Substitutions in a minibinder against YwiB

The target is the putative beta-barrel protein YwiB from Negativicutes.

Target sequence: MHKVIVHVIGVQKDIYGQETRLETTTLGRYCLKNGIHHLTYSDSQLSQDGLETTTLIKVYQDYIVLIRMGSVEQRQEFRLGQKMRGTYVTPYGRIELTALAQEMKADFRLSSGAIDISYDLEVDGQWQSENVLSITIQEGQNCGH

Starting binder: NEEDEEIEVIVELKILGKIAVPTRKFKKKNLEKEIKNLARQIITFYIHFGASSVKLLVKKGEKEVEKLLKKYLKKFFKV

Co-folded model of the target and the binder:
């Protein structure tokens, strides 16, 4: 795996039509292995106690799997046009989620890559929001050395 | 009628900088329902990023609003 700069943009449009947006930048690692794109990164900025959550994103030919490990445990598949059940677990509780991907794009090039997932989110069987998860990676170039 | 009184709630999230949650206005009689919905919005927004904790500042709203919001958020996050 080689080092990349990972930009994550999350957008949520709620039941009132109101949008909330956040973006993060972190260091991660990327590789292509057996036709599967692997992107991993850890983000301690989202933890009060400096506890990390490691995110692993696997991009297959026609679906995407998001896995989180650490202070958050999560597994969520995204398949275009299909409701996919997942879980989101913290030390304090568990949420069952359903994601219906409306649009999915992934493009990986020599020095950059992008993943875009637009999906409807349900919580406990009730529609919650329209979400967009946008992830870009750039090869980590620190200098000409 | 006090139950028909409109309440405005303004919340900031203090992780990864300051993020303003959209302003909520609702009738006081709907307080618990509306705060549950706001808490769900906050929880599900942070799912994108893998958060297990949230720091919030209730910039406007009654003390009962903050108490209820923290009550619901604590079911899934360190608050």
């Amino acid at each position: 795996m080689h080092k990349v700069i990972v930009h994550v943009i999350g957008v949520q449009k709620d039941i009132y039509g109101q949008e909330t947006r956040l973006e993060t930048t972190t260091l991660g690692r990327y590789c292509l292995k057996n036709g599967i794109h692997h992107l991993t990164y850890s983000d301690s900025q989202l933890s009060q106690d400096g506890l990390e959550t490691t995110t692993l994103i696997k991009v297959y030919q026609d679906y995407i799997v998001l896995i989180r490990m650490g202070s958050v445990e999560q597994r969520q598949e995204f398949r275009l046009g299909q409701k996919m059940r997942g879980t989101y677990v913290t030390p304090y509780g568990r949420i069952e989620l359903t994601a219906l991907a409306q649009e999915m794009k992934a493009d990986f090039r020599l020095s950059s890559g992008a993943i875009d997932i637009s999906y409807d989110l349900e919580v406990d069987g009730q529609w919650q929001s329209e979400n967009v998860l946008s992830i870009t990676i750039q090869e980590g170039q620190n200098c000409g050395h | 009628n006090e139950e028909d009184e409109e309440i405005e709630v303004i919340v900031e999230l203090k992780i990864l900088g300051k993020i303003a949650v959209p302003t909520r206005k609702f009738k006081k009689k709907n307080l618990e329902k509306e705060i549950k919905n706001l808490a769900r919005q906050i929880i599900t927004f942070y799912i994108h990023f893998g958060a297990s904790s949230v720091k919030l500042l209730v910039k406007k709203g009654e003390k009962e609003v903050e108490k209820l919001l923290k009550k619901y958020l604590k079911k899934f996050f360190k608050v």

All structures here are computed, so every effect on binding is a prediction rather than a measurement.

1. Q: How would L16I+S52K change the binder's interaction with the target? A: It would greatly weaken predicted binding, so the starting design remains the current lead. In the binder's loops, L16 rests on target T24, Q45 and L46, while S52 hydrogen-bonds to target S71. The variant cannot be placed reliably. Isoleucine's different branching or lysine's charge could be responsible.

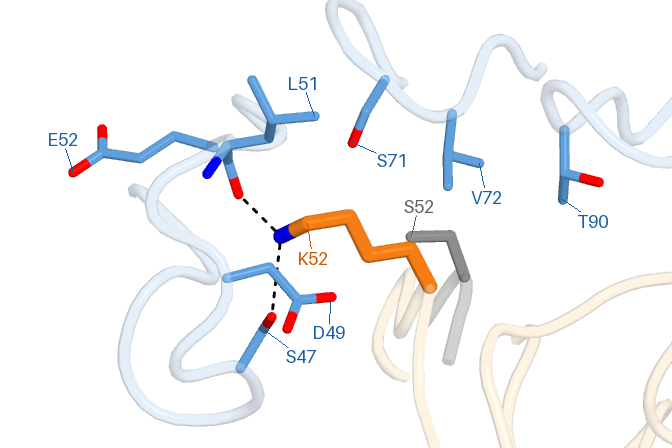
S52K near target S71, V72 and T90, with the old side chain gray, the new one orange and target residues blue. The close-ups each come from a single predicted structure, whose polar contacts are dashed; the text goes by what most predictions agree on, which may be fewer bonds.

2. Q: Does I15Q+R24T undermine what the current lead does well? A: No, it keeps pace in the predictions, and the lead stays. Both positions lie on strands. Glutamine touches target L46 as isoleucine did. Threonine gives up arginine's salt bridge to target D14 and hydrogen bond to Q18, but a new backbone bond from binder T23 to target Q18 may compensate.

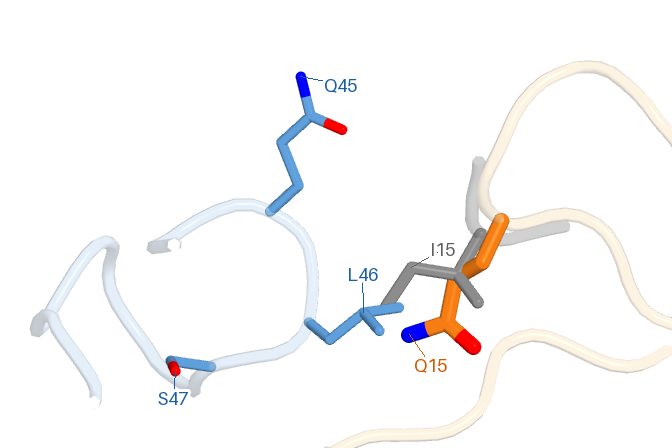
I15Q beside target Q45, L46 and S47.

3. Q: Would ordering L16H+V54W give me a better binder? A: No, a worse one is predicted. Histidine puts a polar ring where leucine meets target L46, and tryptophan greatly enlarges a loop residue that only grazes target Q48. No dependable bound structure emerges, leaving the cause open.

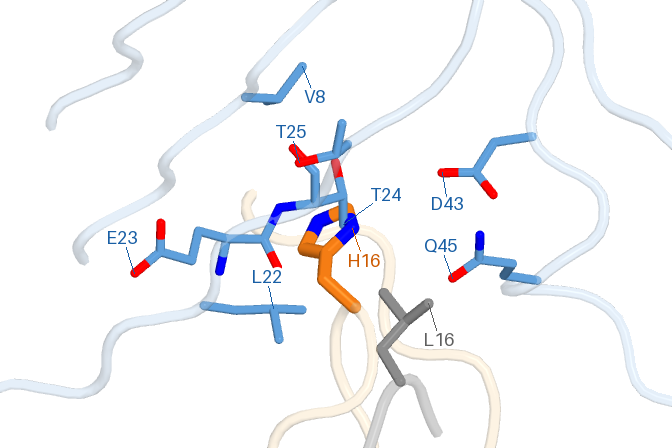
L16H, laid onto the earlier design's pose, near target L22, T24 and Q45.

4. Q: After R40L+I47V, does the binder bind more or less avidly? A: More avidly, the modeling suggests, and this becomes the current lead. On the first helix, position 40 trades hydrogen bonds to target Q126 and the V123 backbone for packing against V123, D124 and Q128. The smaller V47 keeps contact with target Y88 and L97, and binder I43 gains contact with target I95. Closer nonpolar packing may explain the gain, though neither substitution is tested alone.

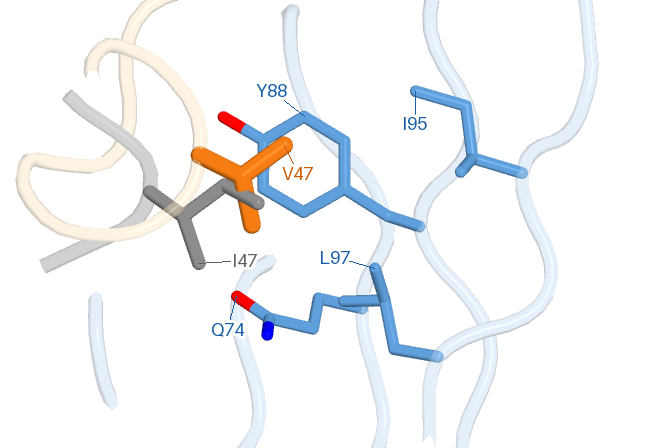
I47V among target Q74, Y88, I95 and L97.

5. Q: With T44A+S52F, would the binder hold the target more firmly? A: Yes, more firmly by prediction, and both are carried forward. On the first helix, A44 keeps threonine's backbone bond to target Q12 and contact with Q128, but no longer touches L121. In the loop, S52 rested only on target T90, whereas F52 also covers Q48, S71 and V72 and bonds to Q48 through its backbone. The broad ring plausibly fills space that serine left empty.

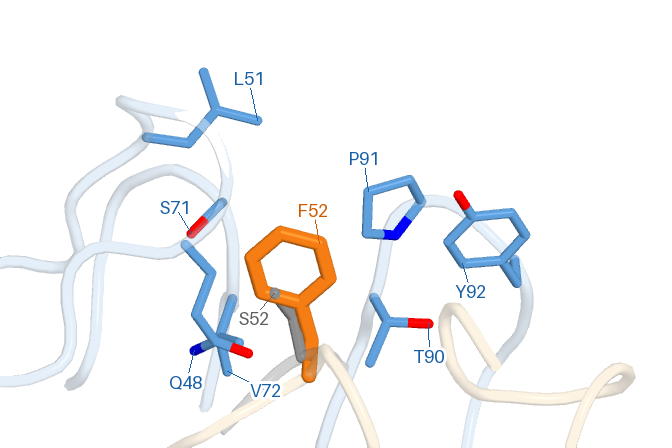
S52F beside target Q48, S71, V72 and T90.

6. Q: How would Y46F+A51S change the interaction? A: It would weaken it, as modeled. Helix residue 46 goes from grazing target Y88 to bonding with it through the backbone, and loop residue 51 keeps its own backbone bond to Y88. Elsewhere, binder I15 leaves target L46 and binder L40 leaves target Q126. The local contacts do not explain the decline.

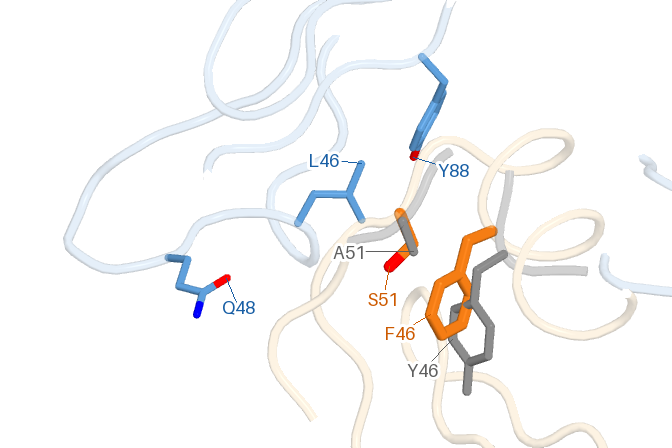
Y46F+A51S near target L46, Q48 and Y88.

7. Q: Does N37M+F49K undermine the current lead? A: Yes, predicted binding falls. On the first helix, position 37 only brushes target Q126 and Q128 either way. F49 lies on target G10 and L22, while lysine loses G10 and reaches L46. Glycine leaves room for a flat ring, so a flexible, charged chain is probably a poor replacement.

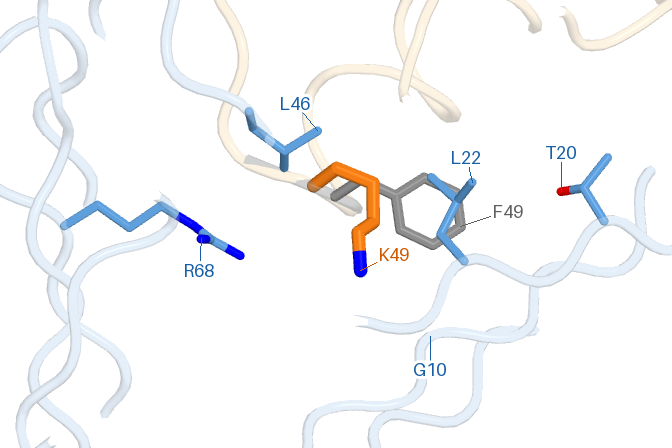
F49K near target G10, L22 and L46.

8. Q: Would ordering F45A+Y46P give me a better binder? A: No, a far worse one is expected, with no reliable placement on the target. Alanine removes the ring resting on target T20. Proline, replacing a tyrosine that skims target Y88, cannot donate a backbone hydrogen bond and may distort the binder's first helix.

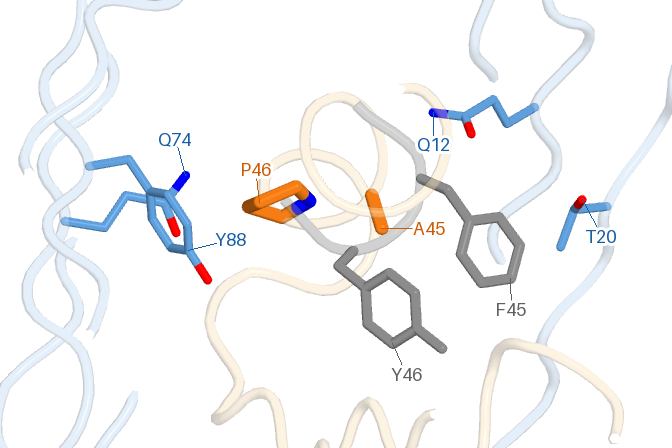
F45A+Y46P near target Q12, T20 and Y88.

9. Q: After S53L+K78H, is binding more or less avid? A: Apparently neither; predicted binding looks unchanged, and the lead stays. Both are loop positions. Leucine loses serine's contacts with target Q48. Histidine exchanges lysine's salt bridge to target D49 for a hydrogen bond to Y92. The lost contacts seem replaceable.

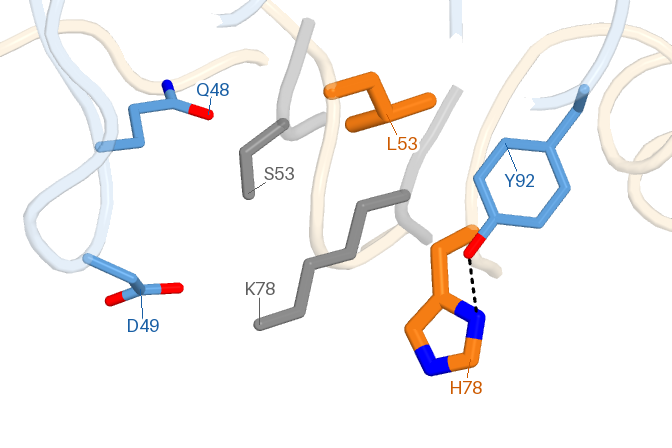
S53L+K78H beside target Q48, D49 and Y92.

10. Q: With P22I+Q41E, would the binder hold on more firmly? A: No, less firmly, the calculation indicates. Strand position 22 hardly meets target Q18 before or after. Helix residue Q41 hydrogen-bonds to target D14, whereas glutamate loses that bond and sets one negative charge beside another. Repulsion is the likeliest explanation.

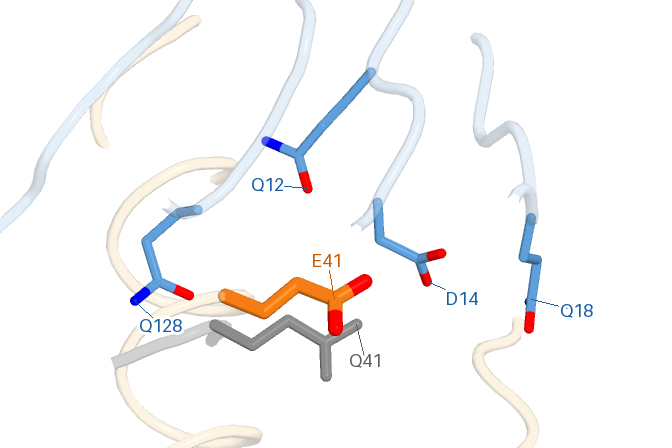
Q41E near target Q12, D14 and Q128.

11. Q: How would L16E+K18R change the interaction? A: It would weaken it, according to the prediction. Binder L16 now lies against target L22, Q45 and L46, and glutamate retains only L46. On the adjoining strand, arginine turns a glancing contact into packing on target L22 and a hydrogen bond to the E23 backbone. That gain is probably outweighed by placing a charge on a leucine-rich patch.

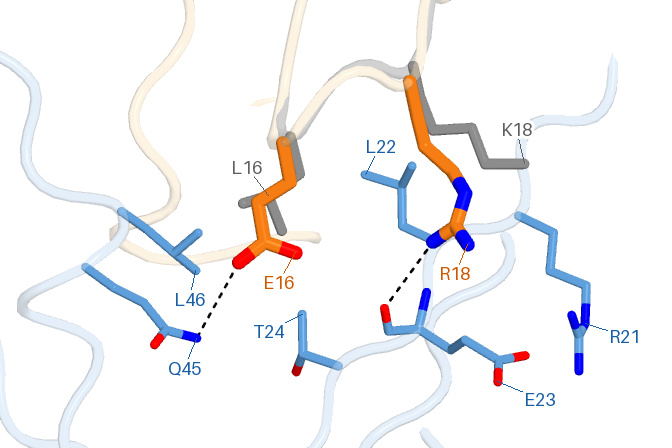
L16E+K18R near target L22, E23, Q45 and L46.

12. Q: Does A44D+K75Q undermine the current lead? A: Yes, severely in the modeling, which finds no trustworthy complex. K75, on the second helix, scarcely reaches target Y92 and G93. A44 sits against target Q12 and Q128, so suspicion falls on aspartate, whose charge would be costly to bury there.

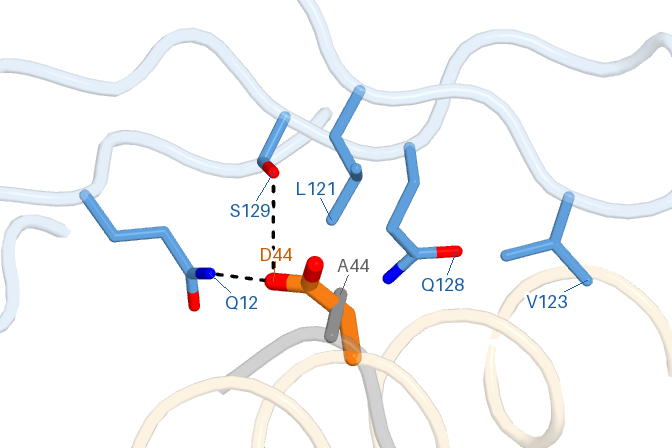
A44D among target Q12, L121 and Q128.

13. Q: Would ordering F45A+F76Y give me a better binder? A: No, a worse one by prediction. A45 loses the ring's contact with target T20 and gains a backbone bond to Q12. On the second helix, tyrosine keeps phenylalanine's contacts with target T90, G93, R94 and I95, but binder F77 and K78 lose their respective links to target I95 and D49. Either substitution could be responsible. A complex is still modeled with F45A, hinting that proline added to the damage in step 8.

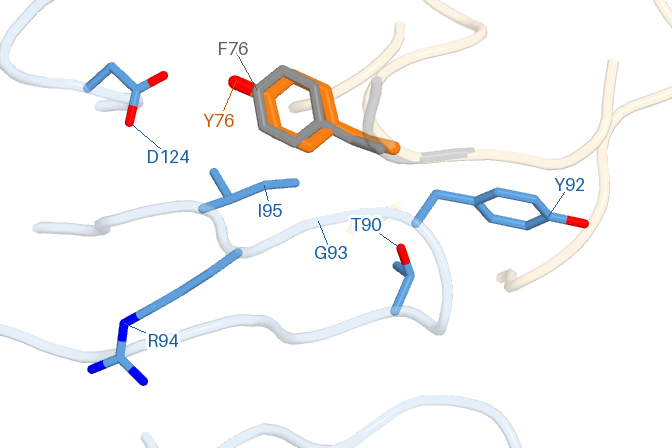
F76Y beside target T90, G93, R94 and I95.

14. Q: After L40Y+F77Y, is binding more or less avid? A: Less avid, the prediction suggests. Y40 touches target Q126 and Q128 as leucine did. In the final loop, F77 packs against target T90 and I95, whereas tyrosine merely brushes Y92, and binder K78 loses its salt bridge to target D49. The added hydroxyl may suit the nonpolar site poorly.

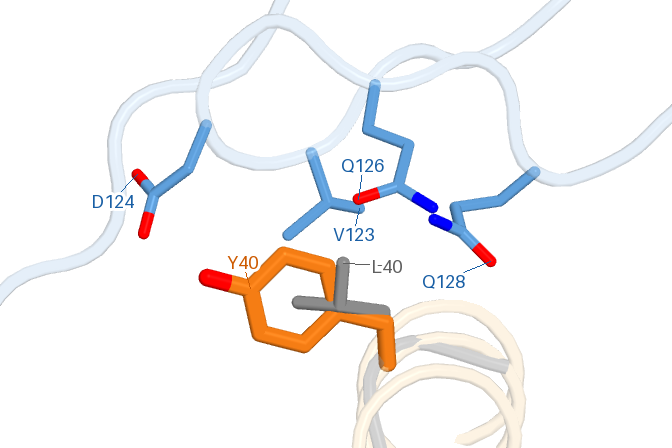
L40Y near target V123, Q126 and Q128.

15. Q: With L16R+A44Y, would the binder hold on more firmly? A: No, far less firmly as computed, with no credible bound arrangement. Arginine brings charge to the patch around target L22 and L46, and tyrosine probably overcrowds alanine's spot against target Q12 and Q128. Both readings fit earlier steps, but their effects cannot be separated.

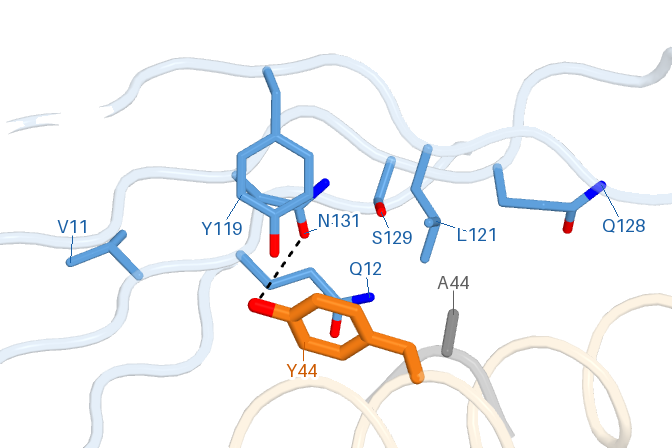
A44Y among target Q12, L121, Q128 and N131.

16. Q: How would P22L+H48F change the interaction? A: It would strengthen predicted binding, making this the current lead. Binder L22 only skims target D14 and Q18. On the first helix, phenylalanine gives up histidine's hydrogen bonds to target Y119 and the V11 and V132 backbones. It keeps the backbone bond to R68 and packing on G10, Q12, Y119 and N131, and adds packing on V11. This site may prefer a nonpolar ring, although H48F is not tested alone.

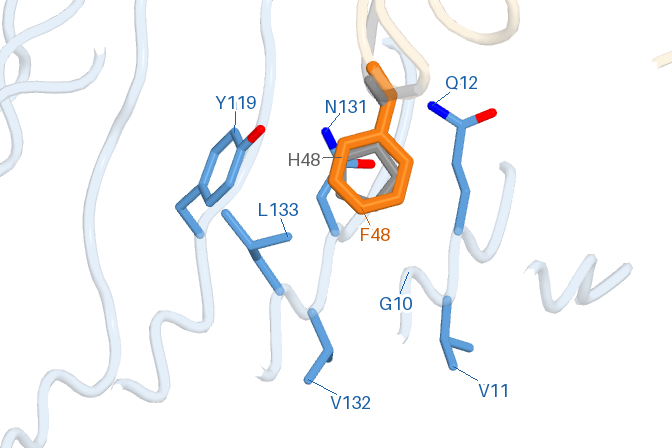
H48F among target G10, V11, Q12, Y119 and N131.

The best design overall combines P22L+R40L+T44A+I47V+H48F+S52F. It is predicted to bind far better than the start, with a confidently modeled interface.

Final binder: NEEDEEIEVIVELKILGKIAVLTRKFKKKNLEKEIKNLALQIIAFYVFFGAFSVKLLVKKGEKEVEKLLKKYLKKFFKV

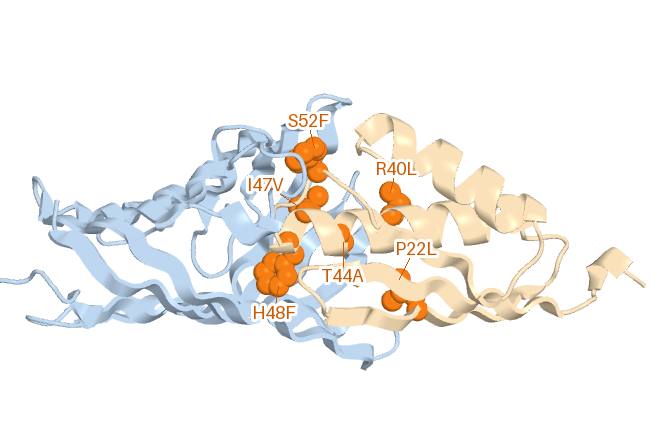
The final complex, with the target pale blue, the binder pale orange and side chains that differ from the start as orange spheres.

Since substitutions came in pairs, preferences at single positions remain inferences. The predictions favor a largely nonpolar first helix laid across the target's strands: leucine at 40 by target Q126, a small residue at 44 by Q12, valine at 47 on Y88 and L97, and phenylalanines at 45, 48 and 49 over the surface around G10, T20, L22 and Y119. Around that helix, they favor leucine at binder position 16 against target L22 and L46, and phenylalanines at 52, 76 and 77 around target V72, T90 and I95.

They disfavor charge at binder positions 16, 44, 49 and 52, bulk at 44, an acid at 41 beside target D14, proline at 46 and tyrosine at 77. The salt bridges from binder positions 24 and 78 appear negotiable.